Engineer: The target is regulatory protein GemA from Ignavibacteria: MSDVQKNISPVSNVQKAKIHIAKSQLNLSDEQYRDILSGFNNRFGNPCNSCTELNFQQAEALLRLFEKLGWKKQRKGVHLKYEIFTNRDPKFATPRQMRSIDALWNSTPNVREKTEEAMNKFIKRITGVDHISFLLASDVHKVIKAIKQL

The starting minibinder is: SDRLPPGDEREVQRSLRAILAQIAALYRAGDDRALRKLVEELVPILNYLPPSAFPEERAAAARWLVIVESL

The predicted pose of the binder on its target:
Amino acid sequence: MSDVQKNISPVSNVQKAKIHIAKSQLNLSDEQYRDILSGFNNRFGNPCNSCTELNFQQAEALLRLFEKLGWKKQRKGVHLKYEIFTNRDPKFATPRQMRSIDALWNSTPNVREKTEEAMNKFIKRITGVDHISFLLASDVHKVIKAIKQL
Amino acid sequence: SDRLPPGDEREVQRSLRAILAQIAALYRAGDDRALRKLVEELVPILNYLPPSAFPEERAAAARWLVIVESL
């Protein structure tokens, strides 16, 4: 992408979310945050008052500054597989149940393709659902039993 | 706990909802490549946050992950 296109592109919603997360996790007051923003000029040449006035490149520079101030993009322990499915309707398999199936699939000698695509095809054959994320908690035992019988 | 201050919580929620609205629009437009890319960018954002934060937006993101895996 050319430098002109980067400079024209406005801040993205992804960048705005990250900026506000970083502000909070760095414990910046609103005053401190505005002072940092004022170091960037909006498209009219005036100090920025809001992250919405940033272009894409300026927003990346701000995120890089937050990293230098000690912001970490990732937290230890929050990257367990399937953890995004925490706090959904309890009729569905929990992240722990999903990880158990995944681990079993990948450790079973008779499974030739140790891939998510192959695992989901197998789950579909046993339960009728297209993806492990649709698996009912009540059907977890069926899938585990079927894998163990391979 | 790592709760966000109320002002920052509102801005993060607004941004997450805007991302979800963009995802829905890309899906309706049939732009599967852009849809997949945006869903893949959303997941790390939620990983910056405690698992209990923003449960409605998190559930929506999970549903979109399943949809993009089906494409």
């Amino acid at each position: 992408m050319s430098d002109v296109q980067k400079n024209i592109s406005p801040v993205s919603n992804v960048q705005k979310a990250k900026i506000h997360i970083a502000k909070s996790q760095l414990n910046l007051s609103d005053e401190q945050y505005r002072d940092i923003l004022s170091g960037f000029n909006n498209r009219f040449g005036n100090p920025c008052n809001s992250c919405t006035e940033l272009n894409f490149q300026q927003a990346e520079a701000l995120l890089r500054l937050f990293e230098k101030l000690g912001w970490k993009k990732q937290r230890k322990g929050v990257h367990l597989k399937y953890e995004i499915f925490t706090n959904r309707d309890p009729k569905f398999a929990t992240p722990r149940q999903m990880r158990s199936i995944d681990a079993l699939w990948n450790s079973t000698p008779n499974v030739r393709e140790k891939t998510e695509e192959a695992m989901n095809k197998f789950i579909k054959r046993i339960t009728g659902v297209d993806h492990i994320s649709f698996l009912l908690a009540s059907d977890v035992h069926k899938v585990i039993k079927a894998i163990k019988q391979l | 706990s790592d709760r966000l201050p109320p002002g920052d919580e509102r801005e993060v929620q607004r941004s997450l909802r805007a991302i979800l609205a963009q995802i829905a629009a890309l899906y309706r437009a049939g732009d599967d490549r852009a849809l997949r890319k945006l869903v893949e960018e959303l997941v790390p954002i939620l990983n910056y946050l405690p698992p209990s934060a923003f449960p409605e937006e998190r559930a929506a993101a999970a549903r979109w992950l399943v949809i993009v895996e089906s494409l």

Analyst: Every structure, gain, loss and tie here is computed rather than measured.

Engineer: What's the binding verdict on the binder replacements V43I, P51T, R58L and A62V?

Analyst: Unfavorable: weaker predicted binding. Binder V43 rests on target I84, P51 on T86 and A62 on F85, while P51's backbone hydrogen-bonds to target N87. The binder shifts and none of the new residues finds a lasting partner, though no single replacement can be blamed.

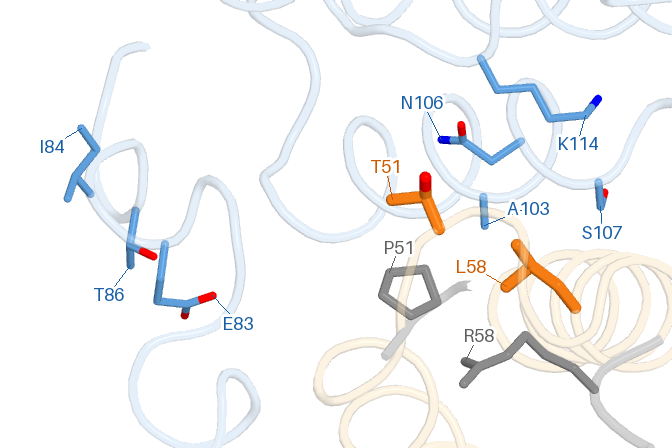
P51T and R58L are shown with target I84 and T86, with old side chains gray, new ones orange and target residues blue. The close-ups each come from a single predicted structure, whose polar contacts are dashed; the description keeps to bonds found in a majority of the models.

Engineer: Do D8A, E11Y, V12F and L65M make the association less stable?

Analyst: Yes, it is predicted to be far less stable, and the variant cannot be placed reliably. Alanine cannot keep binder D8's salt bridge to target K23, and aromatic rings may crowd target H20 and I21, where the smaller E11 and V12 fit.

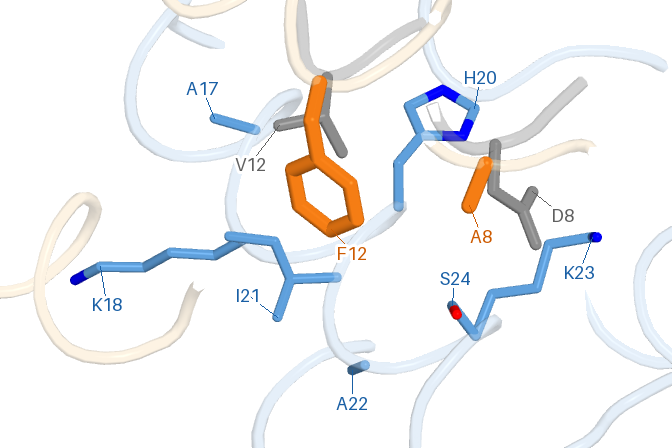
V12F and D8A are overlaid on the earlier pose beside target H20, I21 and K23.

Engineer: Claim: the L4P, D8A, L46F, A61S variant binds better than the running best. Agree or disagree?

Analyst: Disagree; it is expected to bind worse. Binder A8 still meets target S24 but loses the K23 salt bridge, and position 46 leaves target I84. The binder also moves, bringing its R36 near target R96, a likely repulsion.

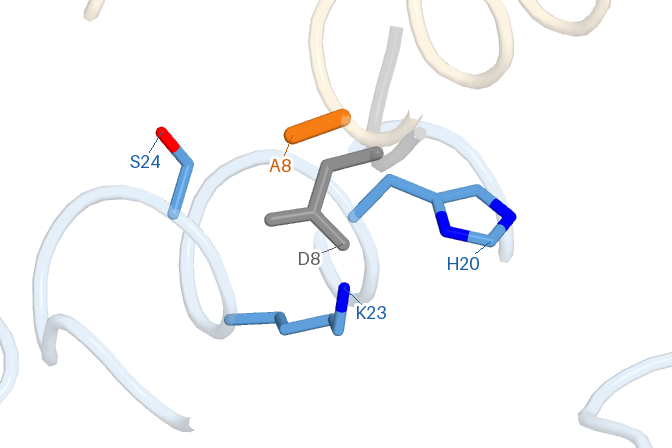
D8A is shown with target H20, K23 and S24.

Engineer: What's the verdict on P5V with P51R?

Analyst: Unfavorable: much weaker predicted binding, with no dependable placement. Both replacements remove loop prolines, and binder P51 normally engages target T86 and N87. Losing its rigid ring may matter, but that is an inference.

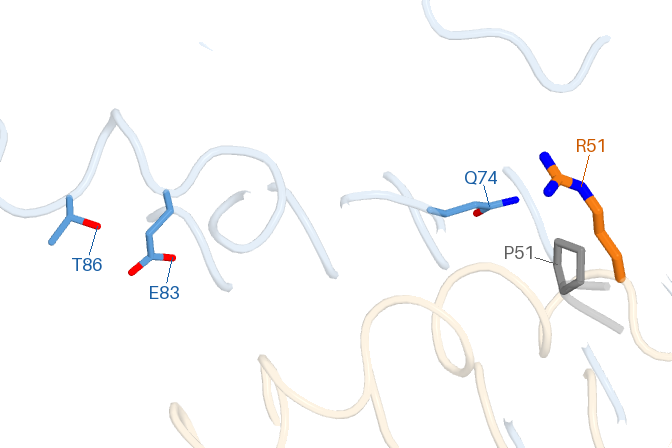
P51R is shown with target Q74, E83 and T86.

Engineer: Do S15N, Q22E, Y48A and V66A destabilize the association?

Analyst: Yes, modelled stability falls. Binder A48 keeps the backbone hydrogen bond to target Q25 but gives up tyrosine's packing against I21, W71, K73 and Q74. Binder A66 loses target H131 and F134. Positions 15 and 22 keep their partners, so lost packing seems the likelier cause.

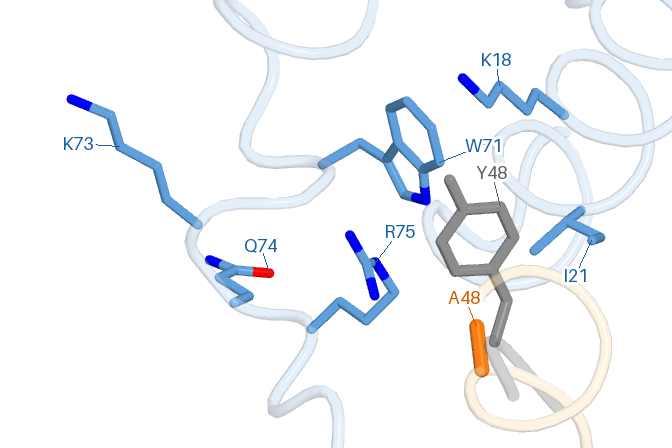
Y48A is shown with target I21, W71, K73 and Q74.

Engineer: Claim: P5S with E41Q beats the running best, still the starting design. Agree?

Analyst: Agree, it is predicted to bind better, and both replacements carry forward. In the loop, binder P5 only grazes target S24, whereas S5 makes a backbone hydrogen bond to it, perhaps because serine frees the backbone. Binder D8 also gains packing against target H20, while V66 loses target H131. Position 41 only skims target V14 either way, but neither replacement is tested alone.

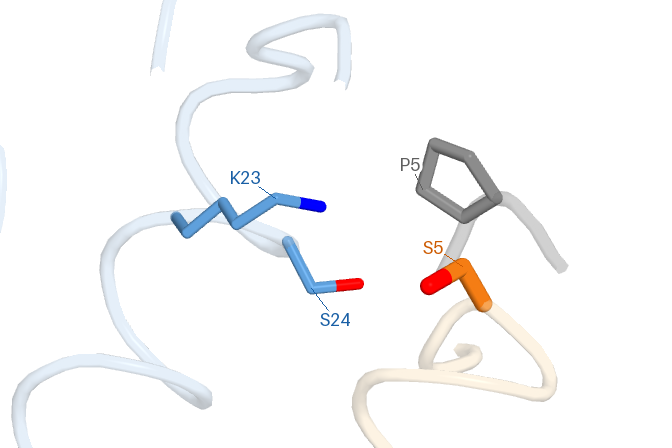
P5S is shown with target K23 and S24.

Engineer: What's the binding verdict on V66D?

Analyst: Unfavorable: weaker computed binding. Neither valine nor aspartate at this third-helix position holds a consistent target contact in this comparison, so the contacts don't explain the loss.

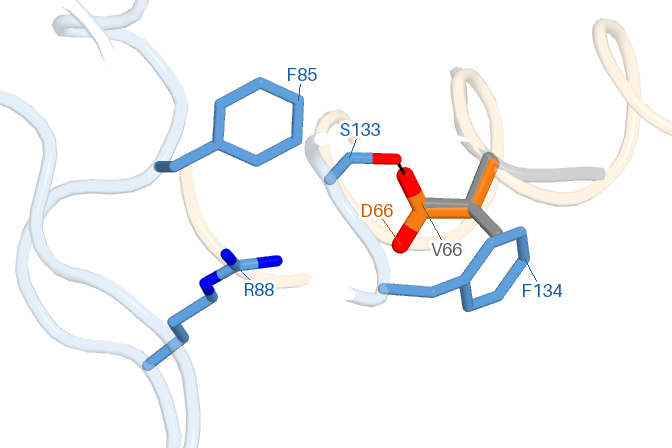
V66D is shown near target F85 and F134, with the old binder overlaid on the new pose.

Engineer: Does E11D make the association less stable?

Analyst: Yes, far less stable in the prediction. Binder D11 still touches target H20, but D8 loses its hydrogen bond to H20 and its packing against H20 and K23, and approaches the like-charged target D30. The charge at position 11 is unchanged, so glutamate's extra reach probably helps seat the first helix.

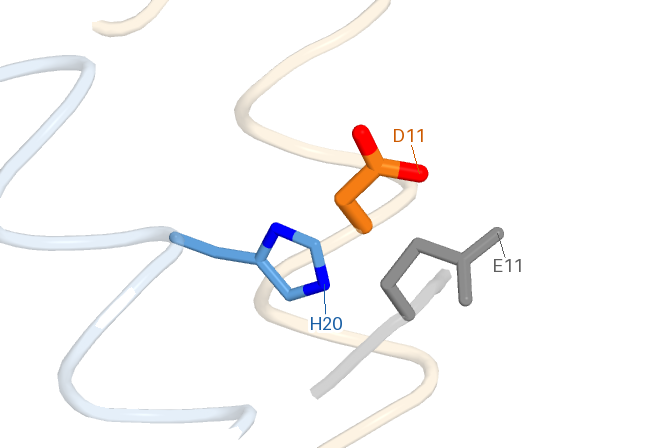
E11D is shown with target H20.

Engineer: Claim: I19H with R63T makes a better binder. Agree or disagree?

Analyst: Disagree; predicted binding is far worse, and the bound arrangement is uncertain. Binder I19 lies against target N13 and V14, where a polar ring may fit poorly. Binder R63 has no regular partner, making I19H the likelier cause.

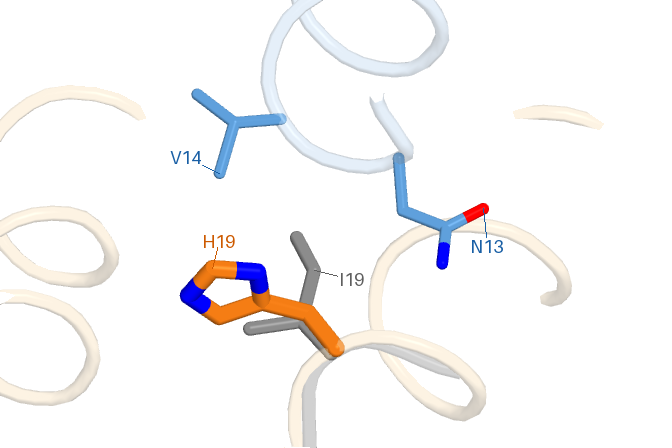
I19H is overlaid on the earlier pose beside target N13 and V14.

Engineer: What's the verdict on N47G?

Analyst: Favorable: stronger predicted binding, so it joins the running best. Binder N47, in the second helix, has no lasting contact, while glycine just brushes target V78 and H79. Removing the side chain may make room for that stretch of the target, though such light contact explains little.

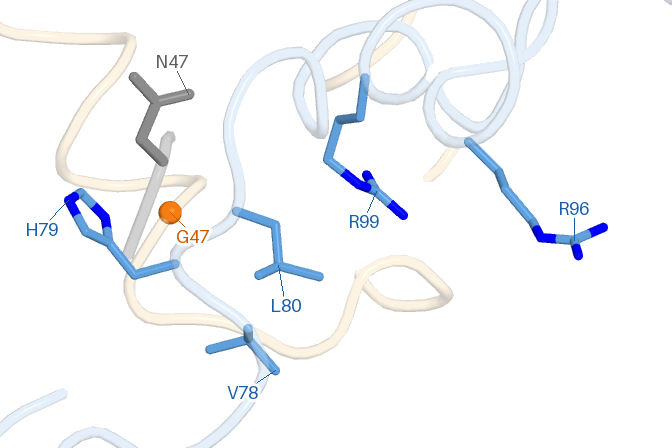
N47G is shown with target V78, H79 and L80.

Engineer: Do D8E, E11D, P51A and L65W make the association less stable?

Analyst: Yes, computed stability drops sharply. The longer binder E8 keeps the salt bridge to target K23 and hydrogen-bonds to S24, but leaves H20, and binder S5 loses its bond to S24. Positions 51 and 65 retain most of their partners. E11D, already very costly alone, could account for much of this.

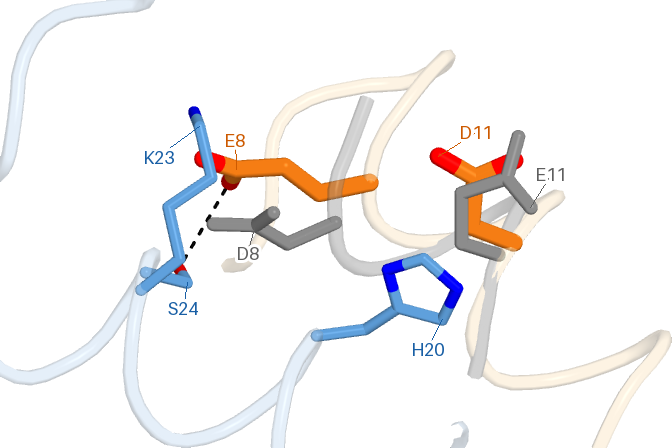
D8E and E11D are shown with target H20, K23 and S24.

Engineer: Claim: the G47N, Y48E, S52L, R58Q variant beats the running best. Agree?

Analyst: Disagree; it is expected to bind far worse. Binder E48 keeps the backbone bond to target Q25 but loses the packing against K18, I21 and W71, a surface that probably prefers a large nonpolar group. The binder shifts and position 58 leaves target I84, although L52 settles against target N87. G47N also undoes an earlier gain.

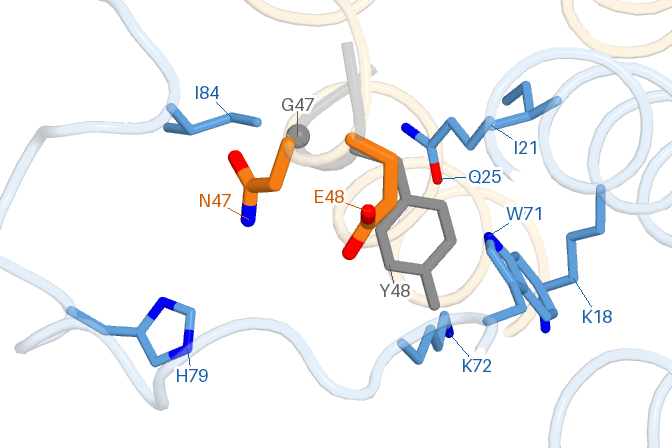
Y48E and G47N are shown with target K18, I21, Q25, W71 and H79.

Engineer: What's the binding verdict on P55N?

Analyst: Unfavorable: weaker modelled binding. Binder P55 has no persistent contact, and asparagine only skims target N87, which doesn't explain the loss. Proline may help shape this part of the third helix.

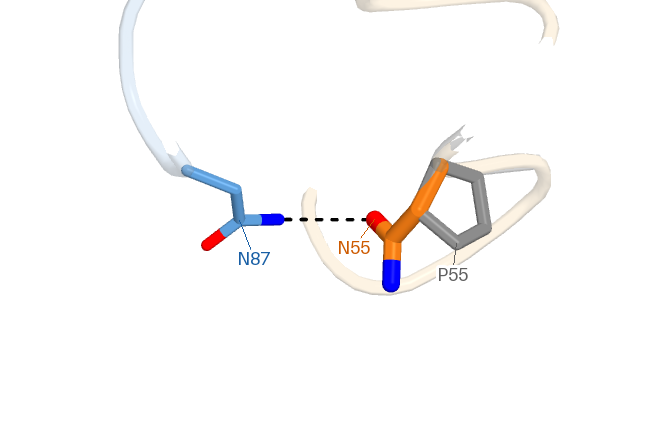
P55N is shown with target N87.

Engineer: Does S15G destabilize the association?

Analyst: Yes, greatly, by prediction. Binder S15 sits against target A17, while glycine scarcely reaches it. The binder moves, S5 loses its bond to target S24, and D8 leaves target H20 and nears D30. Glycine both removes packing and tends to loosen helices, so either could contribute.

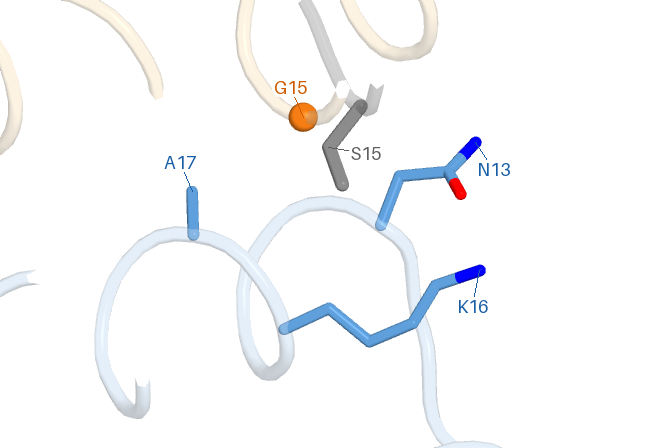
S15G is shown with target N13, K16 and A17.

Engineer: Claim: L46F with Y48M binds better than the running best. Agree or disagree?

Analyst: Disagree; predicted binding is about equal, so neither is kept. Binder M48 preserves tyrosine's contacts with target K18, I21, Q25 and W71 and adds K73, suggesting that a long nonpolar chain can stand in for the ring. Binder F46 stays on target I84, with mixed gains and losses elsewhere.

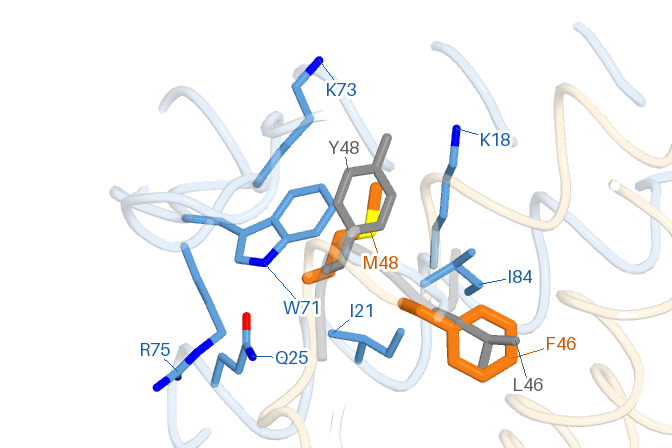
Y48M and L46F are shown with target K18, I21, W71, K73 and I84.

Engineer: What's the verdict on R3E, E9R, L65E and V66A?

Analyst: Favorable: stronger predicted binding, and all four carry forward. Binder positions 65 and 66 leave target F85 and F134 as the pose changes. E65 now lightly meets target R96, R99 and S100, and A66 brushes S100 and L104. Binder E40 gains a salt bridge to target R96, and D8 a hydrogen bond to target S24, while contacts at positions 3 and 9 are unchanged. Acidic residues plausibly suit that arginine-bearing patch, but the credit belongs to the group.

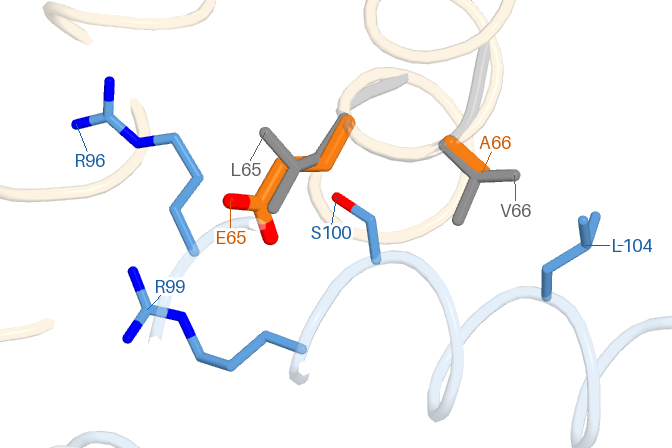
V66A and L65E are shown near target R96, R99, S100 and L104, with the old binder overlaid on the new pose.

Engineer: Do L4R and L49H make the association less stable?

Analyst: Yes, it is modelled as far less stable, with no trustworthy placement. In the binder's loops, L4 leans on target S24 and L49 on target I21. Charged or polar replacements probably spoil that packing, especially against the nonpolar I21.

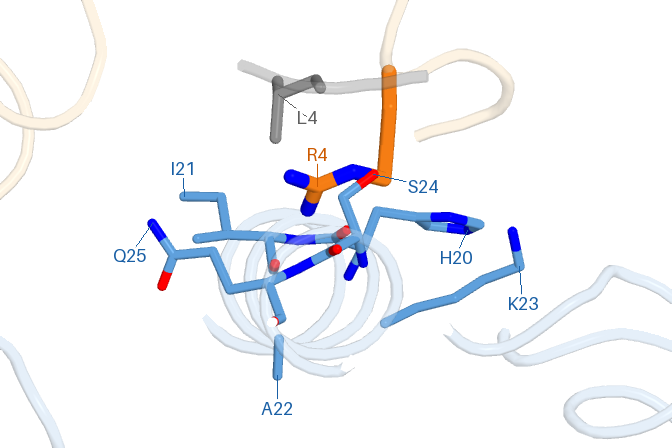
L4R is overlaid on the earlier pose beside target K23, S24 and Q25.

Engineer: Claim: the D2E, Y48P, L49I, E69Q variant is a better binder. Agree?

Analyst: Disagree; computed binding is far worse, and its position on the target is unresolved. Proline removes the binder ring that covers target K18, I21 and K73, and may distort the backbone that bonds to Q25. L49I reshapes another contact with target I21, while binder D2 and E69 are peripheral. Their effects can't be separated.

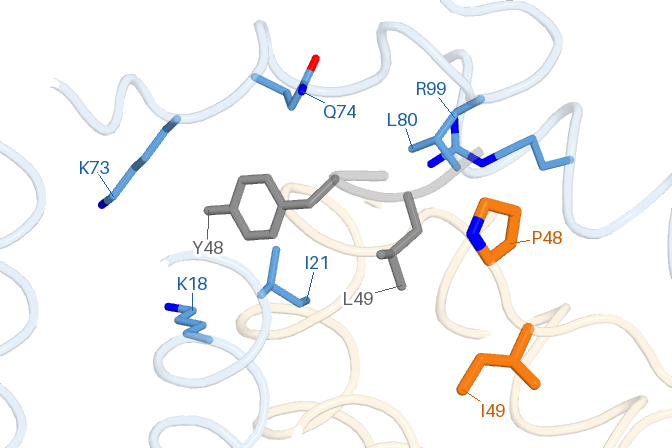
Y48P and L49I are overlaid on the earlier pose beside target K18, I21 and K73.

Engineer: Which design is best overall?

Analyst: The one carrying R3E, P5S, E9R, E41Q, N47G, L65E and V66A. It is predicted to bind far better than the start, with a confidently modelled interface. Its sequence is: SDELSPGDRREVQRSLRAILAQIAALYRAGDDRALRKLVEQLVPILGYLPPSAFPEERAAAARWEAIVESL

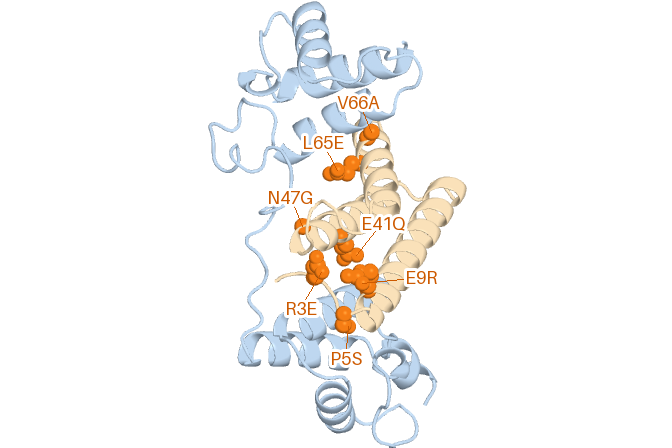
The final complex shows the target in pale blue and the binder in pale orange, with side chains that differ from the start as orange spheres.

Engineer: What does this target want from a binder?

Analyst: The predictions favor covering the target helix from N13 to Q25. On the binder's first helix, that means aspartate at 8 for target H20, K23 and S24, glutamate's length at 11 for H20, and serine rather than glycine at 15 against A17. Nonpolar binder V12, I19, I45 and L49 cover target V14, A17 and I21, while binder Q22 hydrogen-bonds to target N13.

Binder position 48 favors a large, mostly nonpolar side chain such as tyrosine or methionine, with glycine beside it at 47. Serine at 5 bonding to target S24, and acidic residues facing target R96, are favored within the combinations tried.

The predictions argue against shortening binder positions 11 or 15, asparagine at 55 and aspartate at 66. Less certainly, since these come in groups, they also disfavor losing D8's salt bridge, replacing P51, putting small or charged residues at 48, and making the nonpolar contacts polar.